# A nanobody against a Collinsella response regulator

The surface covered by this nanobody was formed by two helical stretches and their neighbouring loops on a LytR/AlgR family response regulator transcription factor from Collinsella. One stretch offered a nonpolar patch of leucine and alanines, while the other was more polar.

Target sequence: MLKIIACDDDVAFQDNLHRMINRWSAETGTAVDVALVTRGEDLLARHAASRADIIMLDMIMPLVNGMDTARELRQSDTAVRLVFLTSSPEFALESYEVRAFDYLLKPVTYERAAQLLDARDPACRPRLWHQEH

Starting nanobody: EVQLVESGGGLVQAGGSLRLSCAASGFTFSSKFLTWYRQAPGKEREWVAAIFARGRAYYADSVKGRFTISRDNSKNTVYLQMNSLKPEDTAVYYCNVLVSLSRGGGEEYWGQGTQVTVSS

Predicted complex (target, then binder):
């Protein structure tokens, strides 16, 4: 069971992303549990109640305050894969600060979403834990 | 070694209070969120509360307003203050943490649990 939380206030985008995740789940046989939220507070509450494997967080929404949400998350959880949802690649410095796993540029294609979901094994990208040794 | 040791459970009358403690060792406590779960006989384990490193706390609806989670980073201890206890709060209470692995991801650790029994 792969647990995913996506936080974005664009409902049409969220519905499309959810369809892509469900398609990937059907094609790969990997069970998914997807939570869609529109506020950073709801993302943190959902993650606290049921720890996600992947968090997809919109960085552009001013009401979500995506960077503050990412910082709060990373101060307490360095294991979850954090994926930025963005219209622009200009968030590179911010992604380093919060150790983002990857980006999904909008509009998201199925091929890009599937590629990211296929690489979900944390052993493949141990960015945060390299320094523990 | 990662260790979590719960204490403070016991028998209490409905309407009473208990304070649970979870003493932690073997990881960097101040940079993890800590979670309380509970399991009643014949039921699945259920989430109760969590507290983030900076003190932001979240609660299950069934305990909101009655329970308070807190942490003391100087003692590597997380607490659960349980007030206005009800018979349905009867359960074994577990402390839980996710600790980062050197090769990526994390590993979940559980304490042994402490029994809380609320009599009517």
């Amino acid at each position: 069971m792969l647990k995913i939380i996506a936080c974005d206030d664009d409902v049409a985008f969220q519905d499309n992303l959810h369809r892509m995740i469900n398609r990937w789940s059907a094609e790969t046989g990997t069970a998914v549990d997807v939570a869609l939220v529109t506020r950073g507070e709801d993302l943190l509450a959902r993650h606290a109640a049921s720890r996600a494997d992947i968090i997809m967080l919109d960085m552009i929404m001013p009401l979500v305050n995506g960077m503050d949400t990412a910082r709060e998350l990373r101060q307490s959880d360095t294991a979850v894969r954090l994926v930025f949802l963005t219209s622009s690649p200009e968030f590179a410095l911010e992604s380093y600060e919060v150790r983002a796993f990857d980006y999904l540029l909008k509009p998201v294609t199925y091929e890009r979403a599937a590629q990211l979901l296929d690489a979900r094994d944390p052993a493949c990208r141990p960015r945060l834990w390299h320094q523990e040794h | 070694e990662v260790q979590l040791v719960e204490s403070g459970g016991g028998l209490v009358q409905a309407g009473g209070s208990l304070r649970l403690s979870c003493a932690a060792s073997g990881f960097t406590f101040s940079s993890k969120f800590l979670t309380w779960y509970r399991q009643a006989p014949g039921k699945e384990r259920e989430w109760v509360a969590a507290i983030f490193a900076r003190g932001r706390a979240y609660y299950a609806d069934s305990v909101k307003g009655r329970f308070t989670i807190s942490r003391d980073n100087s003692k590597n201890t997380v607490y659960l203050q349980m007030n206005s206890l009800k018979p349905e709060d009867t359960a074994v209470y577990y402390c839980n943490v996710l600790v980062s692995l050197s090769r990526g991801g994390g590993e979940e650790y559980w304490g042994q649990g402490t029994q809380v029994t609320v009599s009517s």

All structures and binding effects described here were computed, not measured. Residues are numbered sequentially along each chain, without an antibody numbering scheme.

In the starting model, the binder's framework residue W47 and its CDR2 residues A50, F52 and Y58 covered the target's L44, A45, A48 and A49. On the polar side, binder A53 and R54 met target E72, Q75 and S76, while F33 of CDR1 spanned both stretches. From CDR3, N96, L98 and E108 gathered around target R51.

Each candidate was made from the best design so far, called the template, and compared with it.

## CDR1 and CDR2 around target S76

The first candidate, A53->M in CDR2, gave a large predicted loss. The alanine had rested against target S76 and hydrogen-bonded to it through its backbone. With methionine, the binder could not be placed reliably. Methionine has the same backbone groups, so one inference is that its long side chain was hard to accommodate so close to the target.

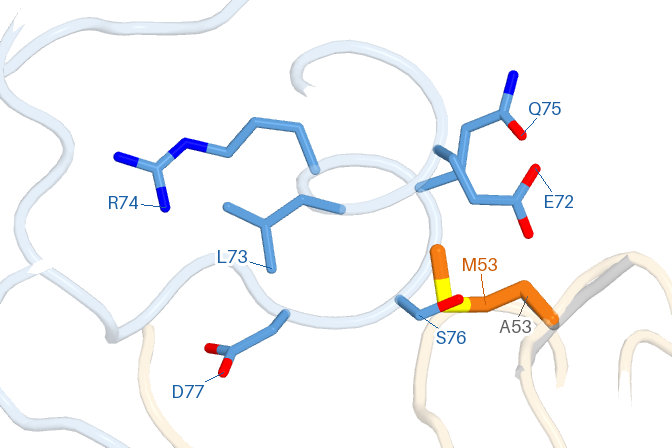
A53->M laid onto the earlier pose near target Q75, S76 and D77, with the old side chain gray, the new one orange and target residues blue. Throughout, dashed lines are the polar contacts of just the one model drawn; some don't hold up in repeat predictions, and the text doesn't count them.

A53->V/G106->S was predicted to be severely damaging. In the template, A53 touched target S76, and G106 of CDR3 only grazed target A79. Valine adds a branch beside the backbone, and serine restricts a loop more than glycine does. No dependable pose emerged, however, and this pair alone could not show which replacement mattered.

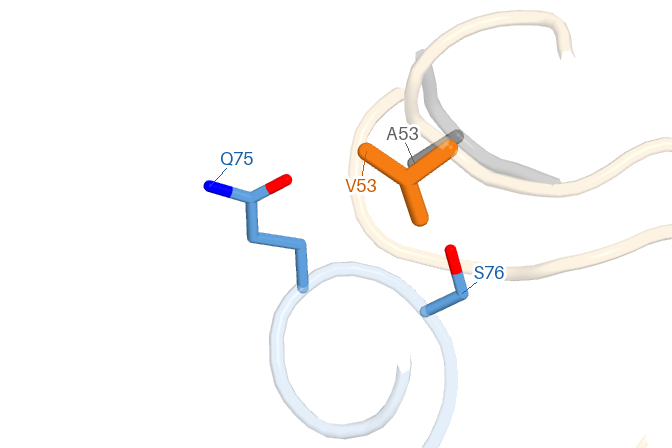
A53->V laid onto the earlier pose beside target Q75 and S76.

A large predicted loss followed F33->S/F52->Q. The binder's F33 had lain against target H47, R51, S76 and D77, and its F52 against L44, A48 and S76. The candidate had no well-defined placement. Exchanging two broad rings for smaller polar groups plausibly removed much of the central contact surface, though their separate shares remained unknown.

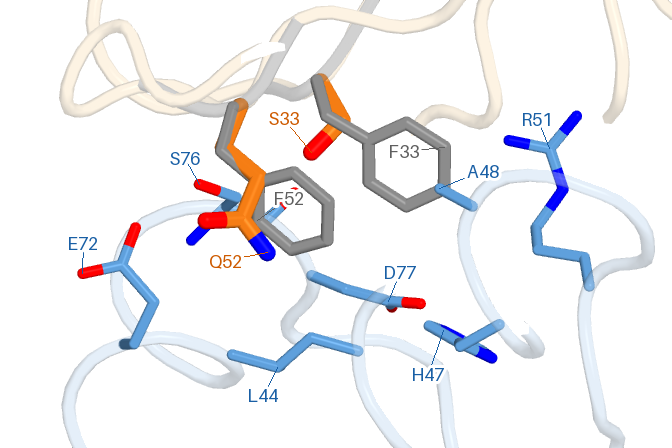
F33->S/F52->Q laid onto the earlier pose among target L44, H47, A48, R51 and S76.

## CDR2, CDR3 and the target's loops

The candidate carrying A53->E/S100->T suffered a heavy predicted loss. Binder A53 had adjoined target S76, and S100 in CDR3 had hydrogen-bonded to target T78; the new contacts could not be assigned. Threonine keeps a hydroxyl, whereas glutamate brings length and negative charge to a region containing target E72 and D77. That made glutamate a reasonable suspect, but it was not tested alone.

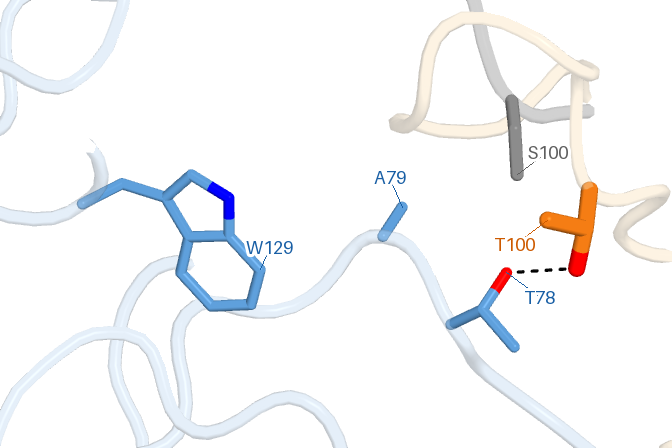
S100->T with target T78, A79 and W129.

L98->F/R103->E, both in CDR3, was predicted to do major damage. L98 had leaned on target R51 and A79, while R103 had no lasting partner on the target. The pair put a rigid ring at the interface and reversed a charge in the loop. The resulting complex was too uncertain for its contacts to explain the loss.

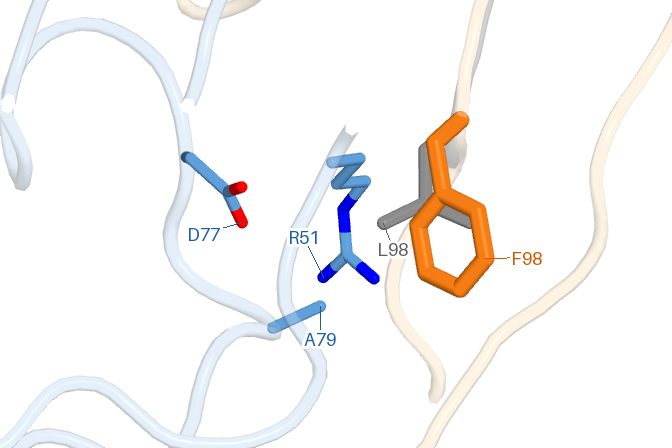
L98->F beside target R51, D77 and A79.

At the same positions, L98->K/R103->K produced a large predicted loss. Lysine preserved the charge at 103, but at 98 it put a positive group where leucine had touched target R51 and A79. Repulsion from that arginine is a possible cause, although no trustworthy pose supported it and the two replacements were not separated.

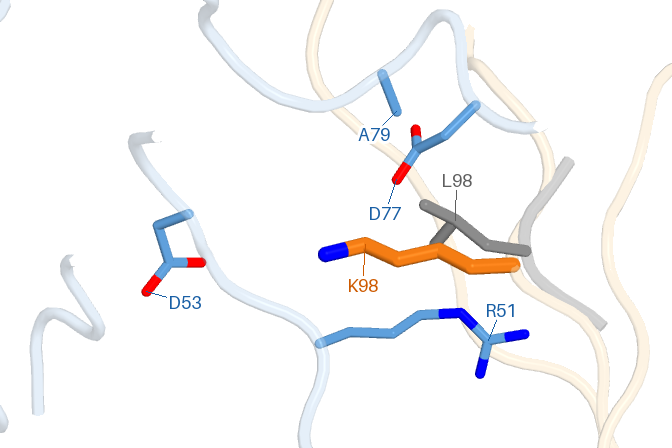
L98->K with target R51, D53, D77 and A79.

For A50->G/S102->K, the prediction was strongly unfavorable. The methyl group of A50 in CDR2 had met target A48, whereas S102 in CDR3 made no consistent contact. Glycine removes that methyl and loosens the backbone, and lysine adds a long charged chain. Either might have contributed to the lack of a settled binding position.

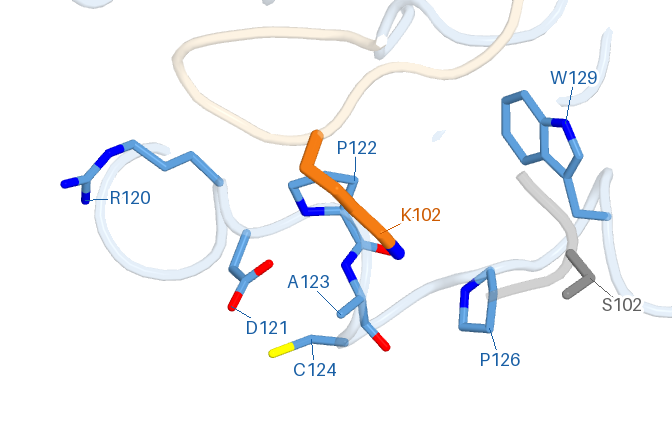
S102->K laid onto the earlier pose near target R120, D121, A123 and W129.

R54->N/S100->I brought a steep predicted loss. R54 in CDR2 had formed a salt bridge with target E72 and a hydrogen bond with Q75, while binder S100 had bonded to target T78. Asparagine lacks arginine's reach and charge, and isoleucine has no hydroxyl. Polar links may therefore have failed in two places, though the candidate could not be positioned with confidence.

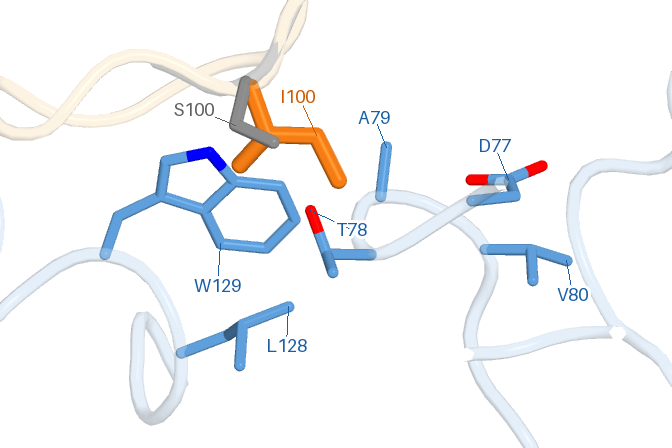
S100->I laid onto the earlier pose by target D77, T78, A79 and V80.

The CDR3 pair N96->Y/L98->N was predicted to be highly damaging. Both original residues had engaged target R51, N96 by a hydrogen bond and L98 by nonpolar contact. The replacements put bulk where a small polar group had been, and a polar group where leucine had been, perhaps spoiling that fit. No reliable arrangement was found, and the starting design remained the template.

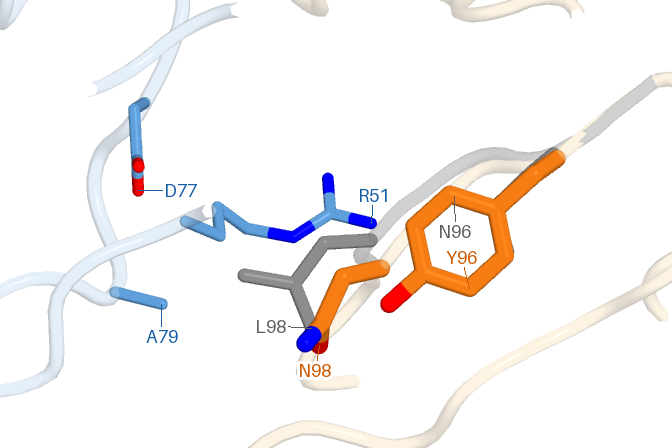
N96->Y/L98->N laid onto the earlier pose at target R51, D77 and A79.

## CDR1 and the middle of CDR3

K32->N/F33->Y in CDR1 gave a predicted gain. Position 32 only brushed target Q75 and S76, before and after. Y33 kept the backbone hydrogen bond to target S76 and the contacts with R51, S76 and D77, and added a hydrogen bond to R51. Its contact with target H47 lapsed, as did that between binder R56 and target L44. The new hydroxyl offered a plausible explanation, but removing lysine's charge could also have helped. Both replacements entered the template.

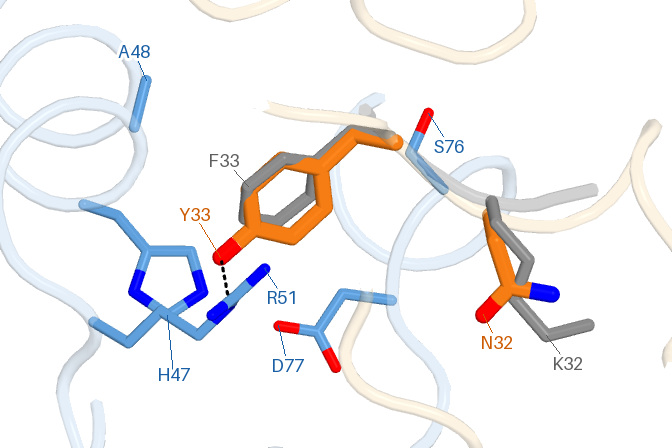
K32->N/F33->Y with target H47, A48, R51, S76 and D77.

S102->R was predicted to be tolerated, with no appreciable change. Neither serine nor arginine at this CDR3 position held a steady contact with the target, which probably explains why so different a side chain mattered so little. It was not carried forward.

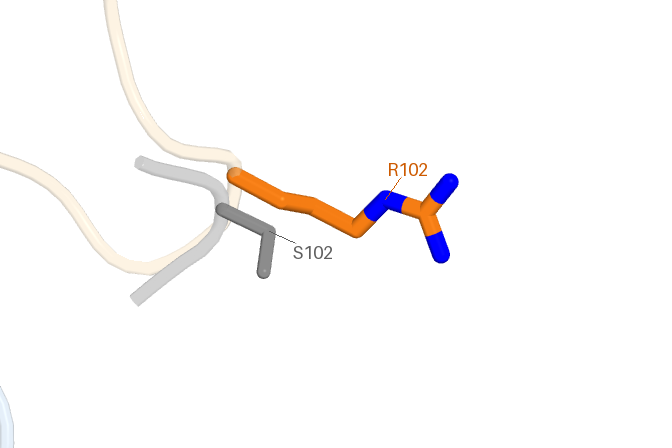
S102->R, with no target residue close enough to be drawn.

## The nonpolar patch and target R51

Y58->F in CDR2 was predicted to be advantageous. Both rings covered target L44, A45 and A48, and the only chemical difference was the missing hydroxyl. These target side chains cannot form hydrogen bonds, so a wholly nonpolar ring may have suited them better. Elsewhere, binder R56 gained a salt bridge with target E72. As a lone replacement, F58 could be credited with the gain, and it joined the template.

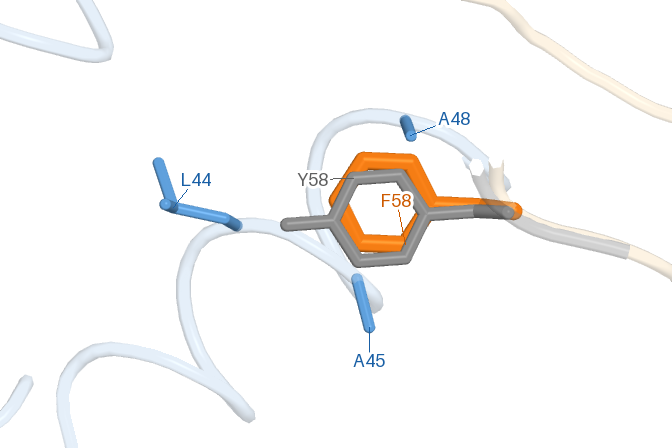
Y58->F against target L44, A45 and A48.

With Y33->F/L98->Y came a predicted gain. The restored F33 gave up the hydrogen bond to target R51 but added contacts with H47 and A48. Y98 reached target R51 and A79, whereas leucine in this template had met only R51. The binder also shifted, bringing its A50 against target A48 and its F52 against E72, while its N96 and E108 lost their polar links to R51.

Broader packing seems to have outweighed those lost bonds, although neither replacement could be credited individually. Both were kept, so the template now held N32, F58 and Y98 alongside the original F33.

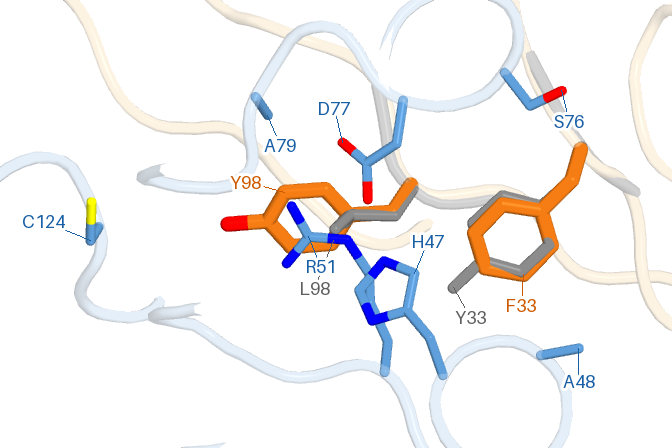
Y33->F/L98->Y, with the old binder laid onto the new pose, near target H47, A48, R51 and A79.

F58->R/S100->V led to a large predicted loss. Binder F58 had covered target L44, A45 and A48, while S100 by now only skimmed T78 and A79. The candidate lacked a credible pose. Burying a charged arginine against nonpolar side chains would be costly, which suggests a cause without excluding a role for valine.

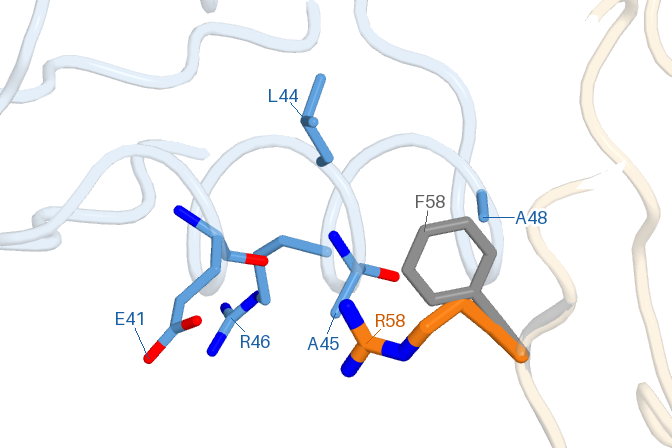
F58->R laid onto the earlier pose over target E41, L44, A45 and A48.

## The polar helix and the rim of the interface

F33->Y/R54->S was predicted to be very damaging. In a shifted pose, Y33 retained target S76 and D77 but lost the contacts that phenylalanine had made with H47, A48 and R51. S54 hydrogen-bonded to target E72, whereas arginine had lain against Q75. Binder A50 also parted from target A48, and binder F52 from target E72.

The new bond apparently did not make up for the lost packing. Y33 had earlier been part of a predicted gain, so its effect may depend on neighbours such as binder residue 98, or the loss may have come from S54.

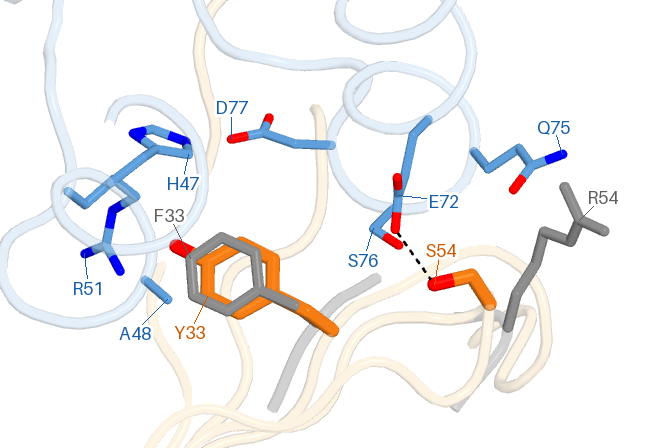
F33->Y/R54->S among target H47, R51, E72, Q75 and S76.

G105->D in CDR3 yielded neither a predicted gain nor a loss. Glycine had made only glancing contact with target A79, D121 and A123, while aspartate formed a salt bridge with target R81 as the pose moved. Such bridges at a rim compete with water and often add little, which may have been the case here. The template stayed as it was.

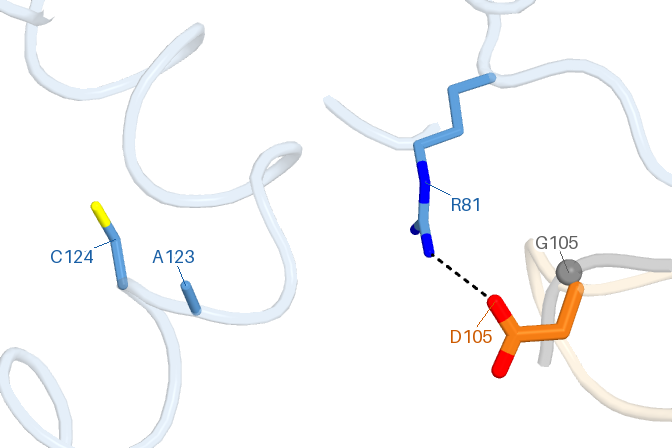
G105->D with target R81, A123 and C124.

A53->V on its own was predicted to be tolerated, leaving the design about level. Valine kept both the backbone hydrogen bond and the contact with target S76. Binder R54 gained a hydrogen bond to target Q75, and binder R56 a contact with target L44, without net benefit, so alanine was retained. The earlier loss with A53->V/G106->S may thus have reflected the serine, the combination or the different template.

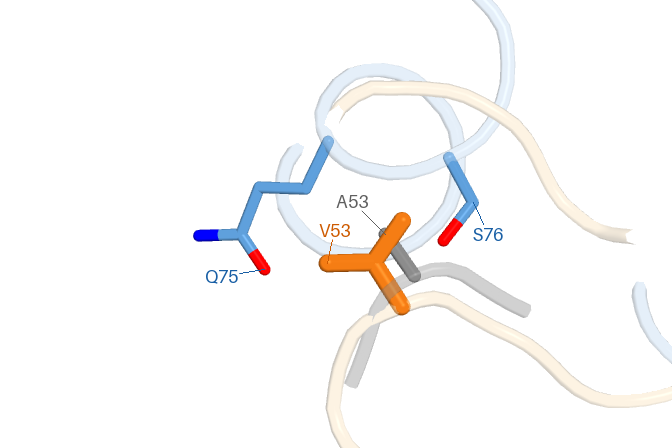
A53->V next to target Q75 and S76.

## What this surface asks of a binder

The best design was the template produced by Y33->F/L98->Y. It differed from the start by K32->N/Y58->F/L98->Y, showed a large predicted gain over it and had a confidently modelled interface.

Final nanobody: EVQLVESGGGLVQAGGSLRLSCAASGFTFSSNFLTWYRQAPGKEREWVAAIFARGRAFYADSVKGRFTISRDNSKNTVYLQMNSLKPEDTAVYYCNVYVSLSRGGGEEYWGQGTQVTVSS

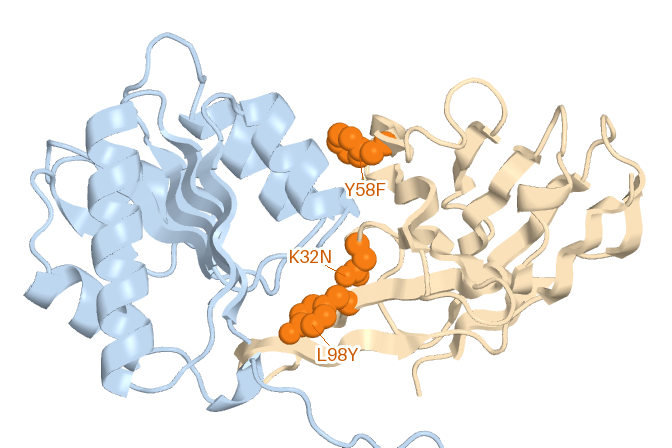
The whole final complex, with the target pale blue, the binder pale orange and the side chains from K32->N/Y58->F/L98->Y as orange spheres.

The predictions favored a largely aromatic cover for the target's L44, A45, A48 and A49, supplied by binder W47, F52 and F58 together with the small A50. Phenylalanine over tyrosine at 58 was the only gain traced to a single replacement; W47 was never varied. Around target R51 and A79, the favored combination was binder F33 with Y98, even at the cost of several polar bonds. N32 accompanied them, but its own contribution was not established.

Along the polar helix, the predictions favored backbone hydrogen bonds from binder positions 33 and 53 to target S76, with a compact alanine or valine at 53. Binder R54 and R56 completed that side by meeting target Q75 and E72, respectively.

They argued against a long side chain at 53 and, less directly because the evidence came from paired replacements, against losing the rings at 33 and 52, shortening R54, or placing positive charge at 58 or 98. Charges added singly at 102 or 105, away from the centre of the interface, brought no predicted benefit.